Biochemist: The starting design is a nanobody against a bacterial nucleotidyltransferase domain-containing protein.

The nanobody: QVQLVESGGGLVQAGGSLRLSCAASGRLGSNPRFGWFRQAPGKEREFVAVVNWETGSTDYAHSVKGRFTISRDNAKNTVYLQMNSLKPEDTAVYYCAVSFITDTGGVRLYWGQGTQVTVSS

The target: MALEAPIDIDPRDWADVLRILREQMPGLEVWAFGSHARRAAKPYSDLDLALRTRQPLTLAQLASITDAFETSDLSIRVDVVDWAATSEAFRRIIERDRVVVQAAA

Predicted complex (target, then binder):
């Protein structure tokens, strides 16, 4: 069963995003922000995800998650933000529009 | 836009050495990390080594630690992978990669085209 998406996204893309996040970042809180979170996405707008990391991702972890999104059947590109490596100023921007898409476990 | 060009691959006998180079061009964002990955036929791409561009800090996959050394030359925008005591199991396409944080806070990961390393027994 696919839950109805809390953001503006094709249901098949949503199912793939949830699957990839569960596999790659199990138990990690993940937020959407940007145009999809504001329900203002244009066709093929990138999906912006903030990974609520406590420590910066290793290069291997980063390669694994980006490869999972890039090799998927998603119709859109996914950009990730590594929260632990993000500036305070940009964190405030993300927080304004954030929508939780994967809850912490 | 970042481009990565690897060189230095080839055929070498087991026990031999090879040095790979990766020349970077284009604008890097903040906190760049350069790394090497490899992919053998029928296998998933795997991490080999990483260097933090600014600090010089390094890390390695267990399978290559003690045999491979990653290094950087900041003036030439180039990273190297010195591979010693090569084994047939090291045969793979080796890819250079760089990650950095863009002005918008997203993480970008760029890949080179790869260079073949073949270790004969």

Numbering each chain sequentially, how does the binder sit?

Structural biologist: Its framework residues F37, F47, V50 and W111 cover the target helix bearing L59, A60 and A63, while CDR3 runs alongside the target strand from D79 to D82. All structures and outcomes here are computed predictions, untested by experiment.

Biochemist: The first step is R33->S+T104->W+V107->D. In CDR1, R33 hydrogen-bonds to the target's L57 backbone. In CDR3, T104 grazes target F90, and V107 meets target L62 and D82 and pairs backbones with V80. Does binding survive?

Structural biologist: No, predicted binding is severely impaired. No reliable pose emerges, so I cannot single out one swap.

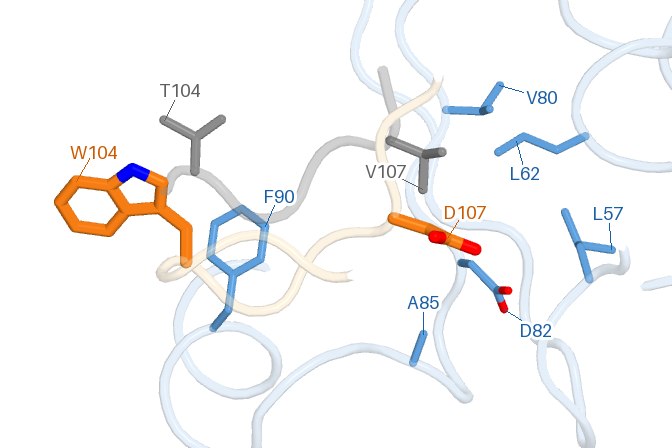
V107->D and T104->W near target L62, D82 and F90, with old side chains gray, new ones orange and target residues blue. Throughout, dashed lines are the polar contacts of just the one model drawn; the description keeps to bonds found in a majority of the models.

Biochemist: CDR1's F34 and G35 both brush target L59. Does F34->Y+G35->A make the binder stick better?

Structural biologist: No, modelled binding is worse. A35 and R33 now rest against target L59, while Y34 has no consistent contact. That leaves the decline unexplained.

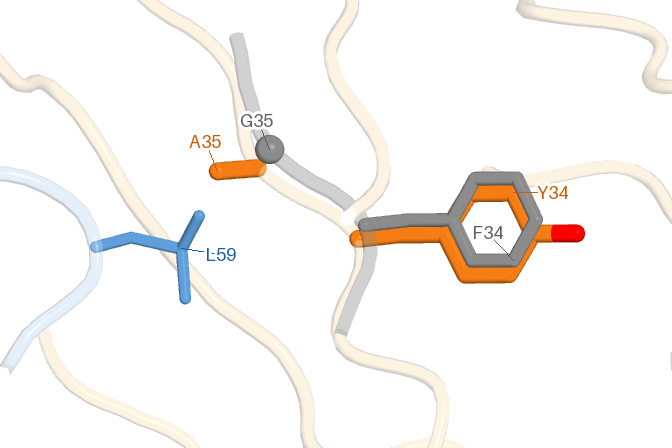
G35->A and F34->Y beside target L59.

Biochemist: R33->I alone replaces the side chain bonded to target L57. It binds about as well as the start: true or false?

Structural biologist: False; it is predicted to bind far worse, with no dependable pose. Isoleucine's side chain cannot donate that hydrogen bond, which may contribute.

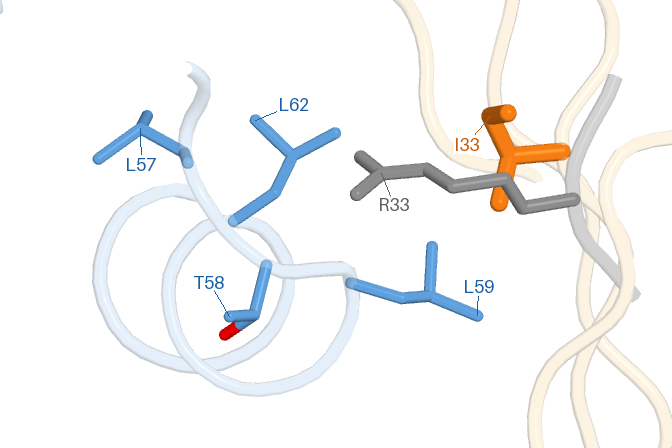
R33->I near target L57 and L59.

Biochemist: R33->L+G106->R+V107->A changes those same contacts at 33 and 107, plus a glycine skimming target V80, V81 and F90. Is binding left intact?

Structural biologist: Yes, and the prediction improves, making this the incumbent, the design to build on. R106 forms salt bridges with target D48 and D79 and leans on F90. L33 meets target L59, and A107 keeps the contacts with target L62 and V80. Filling the space beside the glycine plausibly helps, though the swaps arrive together.

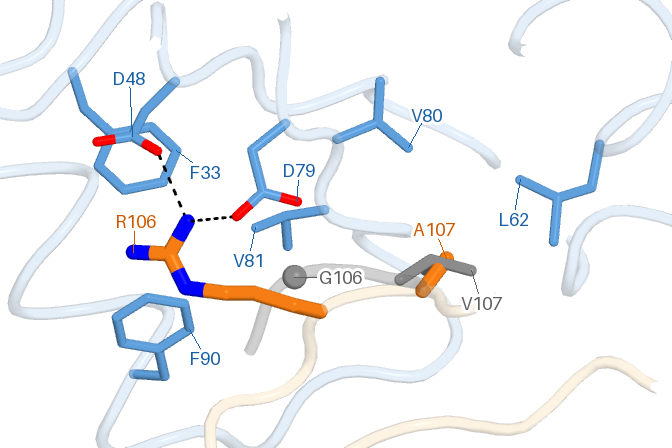
G106->R and V107->A among target D48, L62, D79 and F90.

Biochemist: A107 now lies against target L62, and R108 forms a salt bridge with target D79. Does A107->W+R108->N strengthen binding?

Structural biologist: No, computed binding is much worse. W107 reaches target D82 and A85, but N108 loses the bridge and L33 leaves target L59. Crowding or the lost charge pair could be responsible.

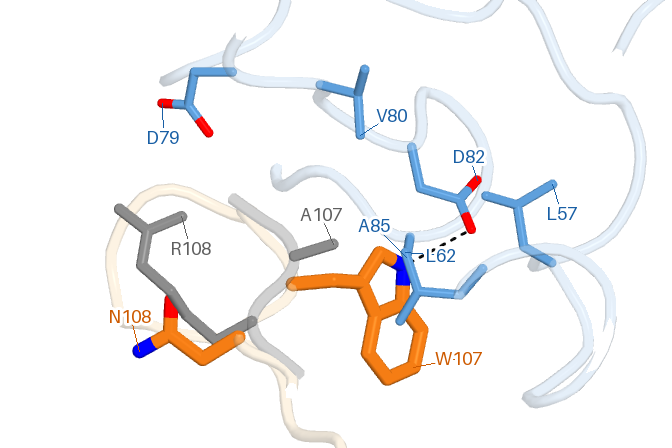
A107->W and R108->N near target L62, D79 and D82.

Biochemist: G105 lightly touches target V81, T86 and F90, and L109 sits on target L62 and A63. Is it true that G105->Y+L109->D matches the incumbent?

Structural biologist: False; expected binding is far weaker, and the pose is uncertain. A carboxylate against that nonpolar helix face is probably costly, and tyrosine may not fit the loop.

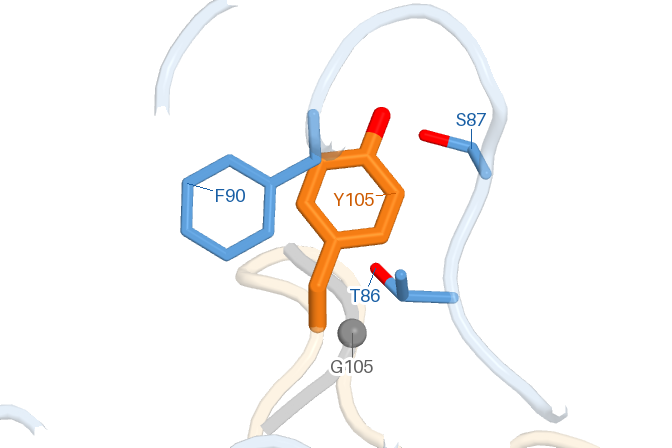
G105->Y overlaid on the incumbent's pose near target T86, S87 and F90.

Biochemist: CDR3's S99 just reaches target L59 and L62, the latter also A107's partner. Does S99->M+A107->V preserve binding?

Structural biologist: No, predicted binding drops sharply. M99 presses on both leucines and V107 adds target D82, while L33 loses target L59. The extra bulk may disturb the fit.

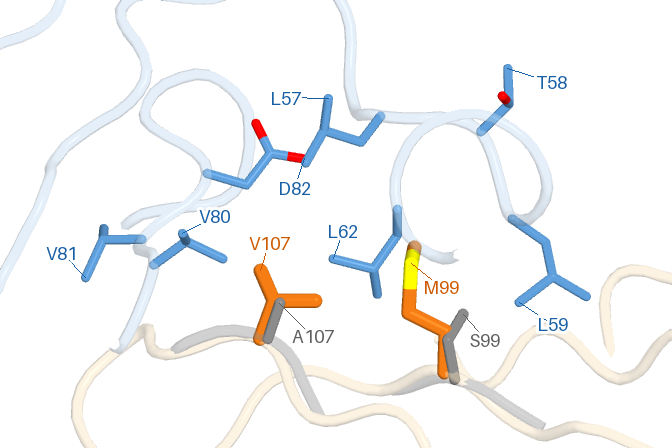
A107->V and S99->M near target L59, L62 and D82.

Biochemist: Does A107->I alone, beside target L62 and V80, give a tighter hold?

Structural biologist: No, it worsens modelled binding. I107 adds target D82 and L109 adds target T66, but the backbone bond to target V80 goes. I infer that a small side chain fits better beside this strand.

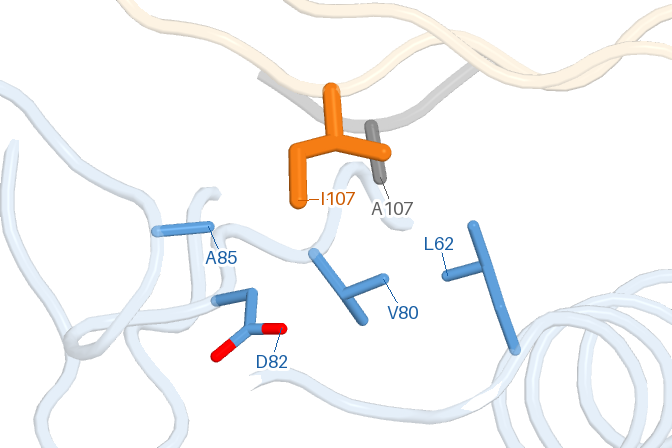
A107->I among target L62, V80 and D82.

Biochemist: G35 borders target L59, I101 contacts target A85, and L109 covers target L62 and A63. G35->R+I101->L+L109->P makes little difference: true or false?

Structural biologist: False; the prediction is far worse, without a trustworthy pose. Arginine may lack room, or proline may distort CDR3.

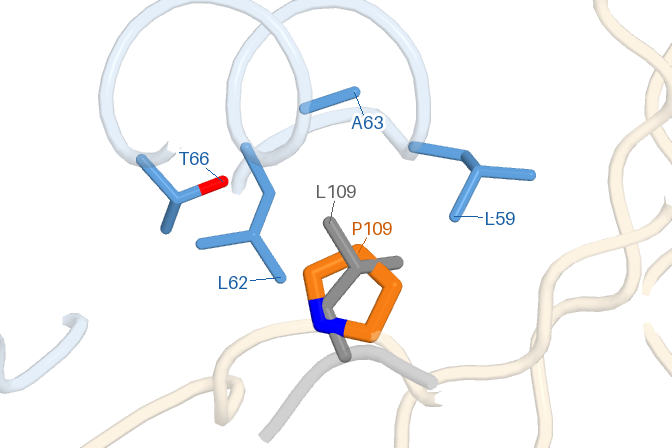
L109->P overlaid on the incumbent's pose beside target L62, A63 and T66.

Biochemist: R106 bridges to target D48 and D79, R108 to D79, and L109 lies on the target helix. Does binding withstand R106->Y+R108->G+L109->Y?

Structural biologist: No, computed binding suffers greatly, and no clear placement emerges. Removing both positive charges from an acidic patch is one possible cause.

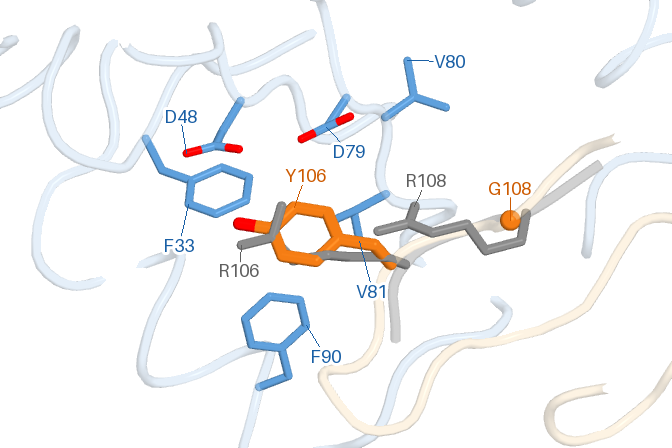
R106->Y and R108->G near target D48, D79 and F90.

Biochemist: L33 rests on target L59. Does the reversion L33->R make the binder stick better?

Structural biologist: Yes, predicted binding improves, and this becomes the incumbent. R33 regains its hydrogen bond to the target's L57 backbone, apparently outweighing the loss of A107's bond to target V80. The earlier gain therefore seems to come from G106->R+V107->A, which both stay.

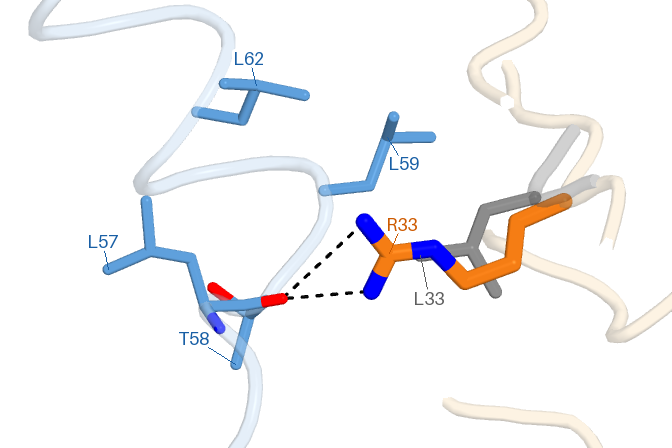
L33->R beside target L57 and L59.

Biochemist: S99 only grazes target L59 and L62. Claim: S99->V and the incumbent bind about equally.

Structural biologist: False; the variant is modelled to bind far worse. V99 contacts both leucines, L109 shifts from target L62 to T66, and R106 adds target V81. Valine's branch near the backbone may displace neighboring packing.

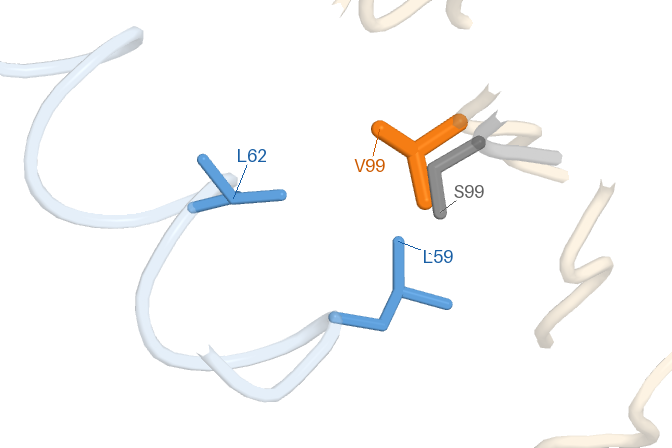
S99->V against target L59 and L62.

Biochemist: I101 touches target A85, and R108 pairs with target D79. Does I101->V+R108->Y leave binding intact?

Structural biologist: No, it impairs predicted binding. V101 keeps its contact, but Y108 merely brushes target L62. Framework R45 also loses a salt bridge to target D67, and G105 a hydrogen bond to target T86. New backbone bonds to target V80 and D82 seemingly fail to compensate.

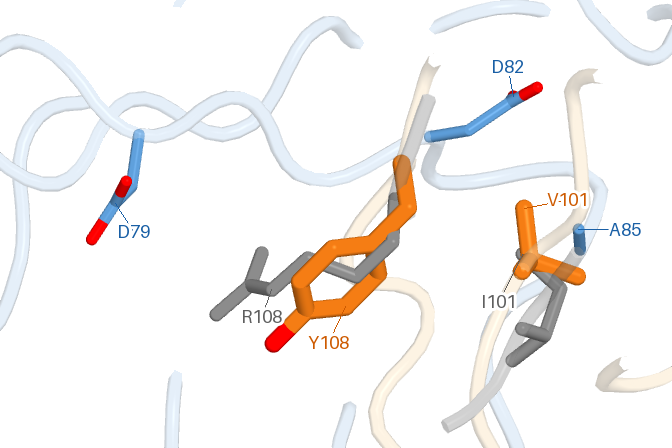
I101->V and R108->Y near target D79, D82 and A85.

Biochemist: F34 hardly contacts target L59. Does F34->P improve the grip?

Structural biologist: No, expected binding is worse. P34 is just as peripheral, and A107 regains its bond to target V80, so the contacts offer no explanation. Proline might strain the binder's backbone.

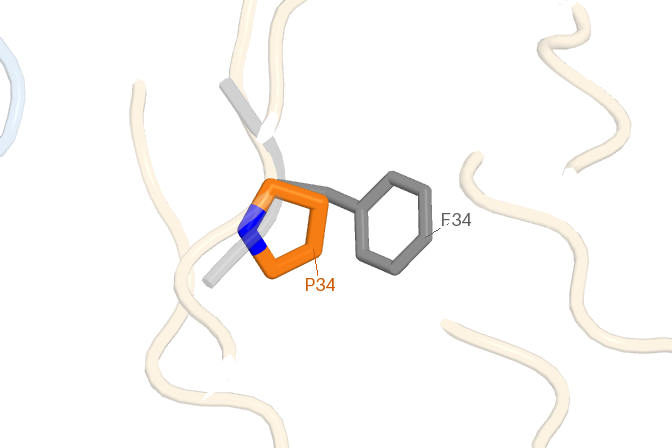
F34->P, with no target residue near enough to draw.

Biochemist: R106 engages target D48, D79 and F90, and L109 target L62 and A63. R106->F+L109->I binds like the incumbent: true or false?

Structural biologist: False; it is predicted to bind better and becomes the incumbent. F106 nestles among the target's F33, D48, D79, V81 and F90, and I109 covers target A63 and T66. T104 gains target F90, and A107 bonds to target V80 again. Aromatic packing may more than replace the salt bridges, though neither swap is isolated.

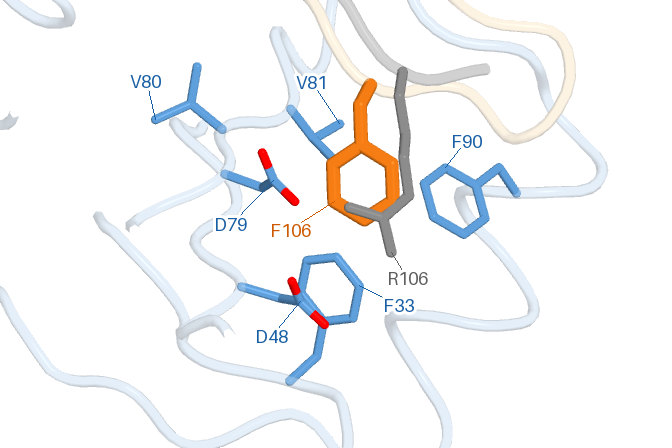
R106->F among target F33, D48, D79, V81 and F90.

Biochemist: With F106 in that pocket and A107 against target L62 and V80, does binding hold up under F106->A+A107->T?

Structural biologist: No, computed binding weakens. A106 retains only target D79, and T104 and G105 lose their hold on target F90 and T86. T107 adds a hydrogen bond to the target's D82 backbone, but emptying the pocket probably costs more.

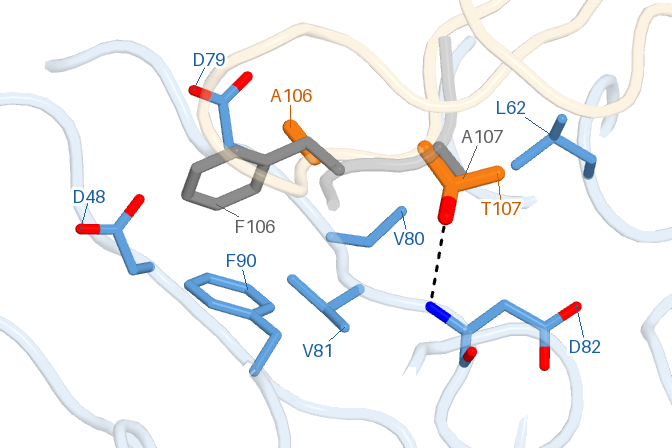
F106->A and A107->T near target D79, D82 and F90.

Biochemist: Back to S99, at the edge of target L59 and L62. Does S99->D make the binder stick better?

Structural biologist: No, predicted binding stays roughly where it is, and the incumbent keeps serine. D99 contacts both leucines, as valine does, so contacts alone don't explain why it is tolerated.

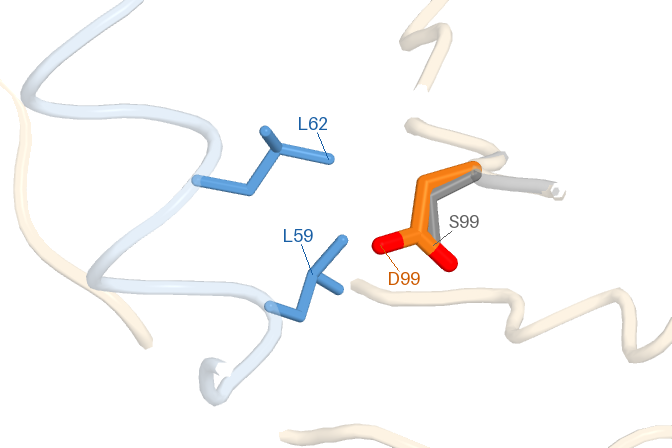
S99->D beside target L59 and L62.

Biochemist: S99->T+G105->L changes that serine and the glycine whose backbone bonds to target T86. Binding is about equal: true or false?

Structural biologist: False; modelled binding is far worse. T99 meets target L59, and L105 reaches target F33, V81, F90 and I94, but T104 and F106 both lose target F90. Leucine may compete for the pocket, and threonine branches like valine.

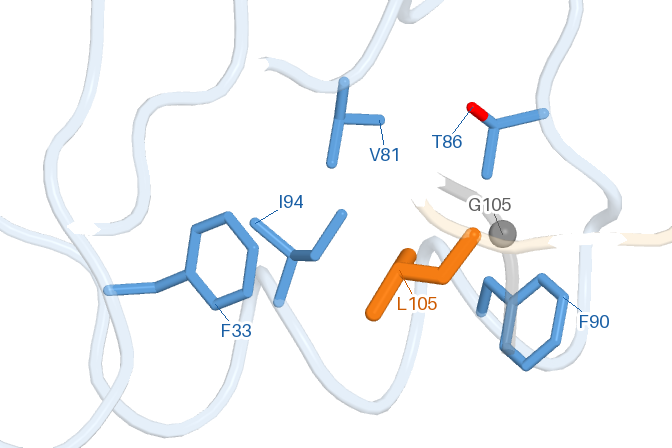
G105->L among target F33, V81, F90 and I94.

Biochemist: Which design comes out best overall?

Structural biologist: The one carrying G106->F+V107->A+L109->I, with a confidently modelled interface and far better predicted binding than the start.

Its sequence: QVQLVESGGGLVQAGGSLRLSCAASGRLGSNPRFGWFRQAPGKEREFVAVVNWETGSTDYAHSVKGRFTISRDNAKNTVYLQMNSLKPEDTAVYYCAVSFITDTGFARIYWGQGTQVTVSS

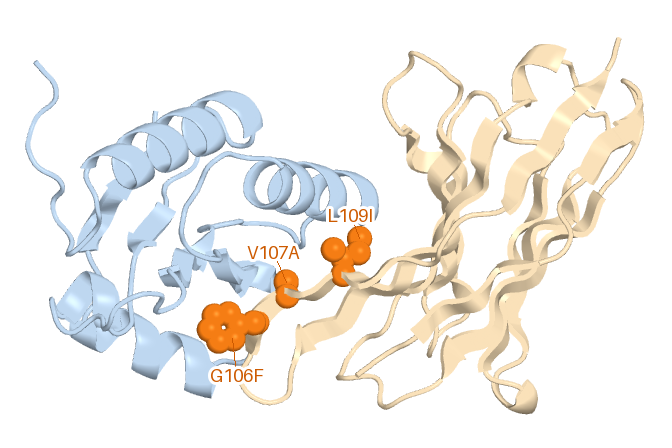
The final complex, with the target pale blue, the binder pale orange and side chains that differ from the start as orange spheres.

Biochemist: What does this target want from a binder?

Structural biologist: The predictions favor nonpolar cover for the target helix, supplied by binder F37, F47, V50, I109 and W111, although the framework positions are never varied. They favor arginine at binder 33 for the target's L57 backbone, and probably at 108 for target D79. Binder 106 appears to need a large side chain for the pocket by target V81 and F90, with phenylalanine in the best design, while 107 does best as a small alanine beside the target strand.

They disfavor valine at binder 99, proline at 34 and bulk at 107. Less certainly, since the evidence comes from combined swaps, they favor keeping G105 and avoiding aspartate or proline at 109. Added contacts often accompany weaker predicted binding, especially where existing ones are displaced.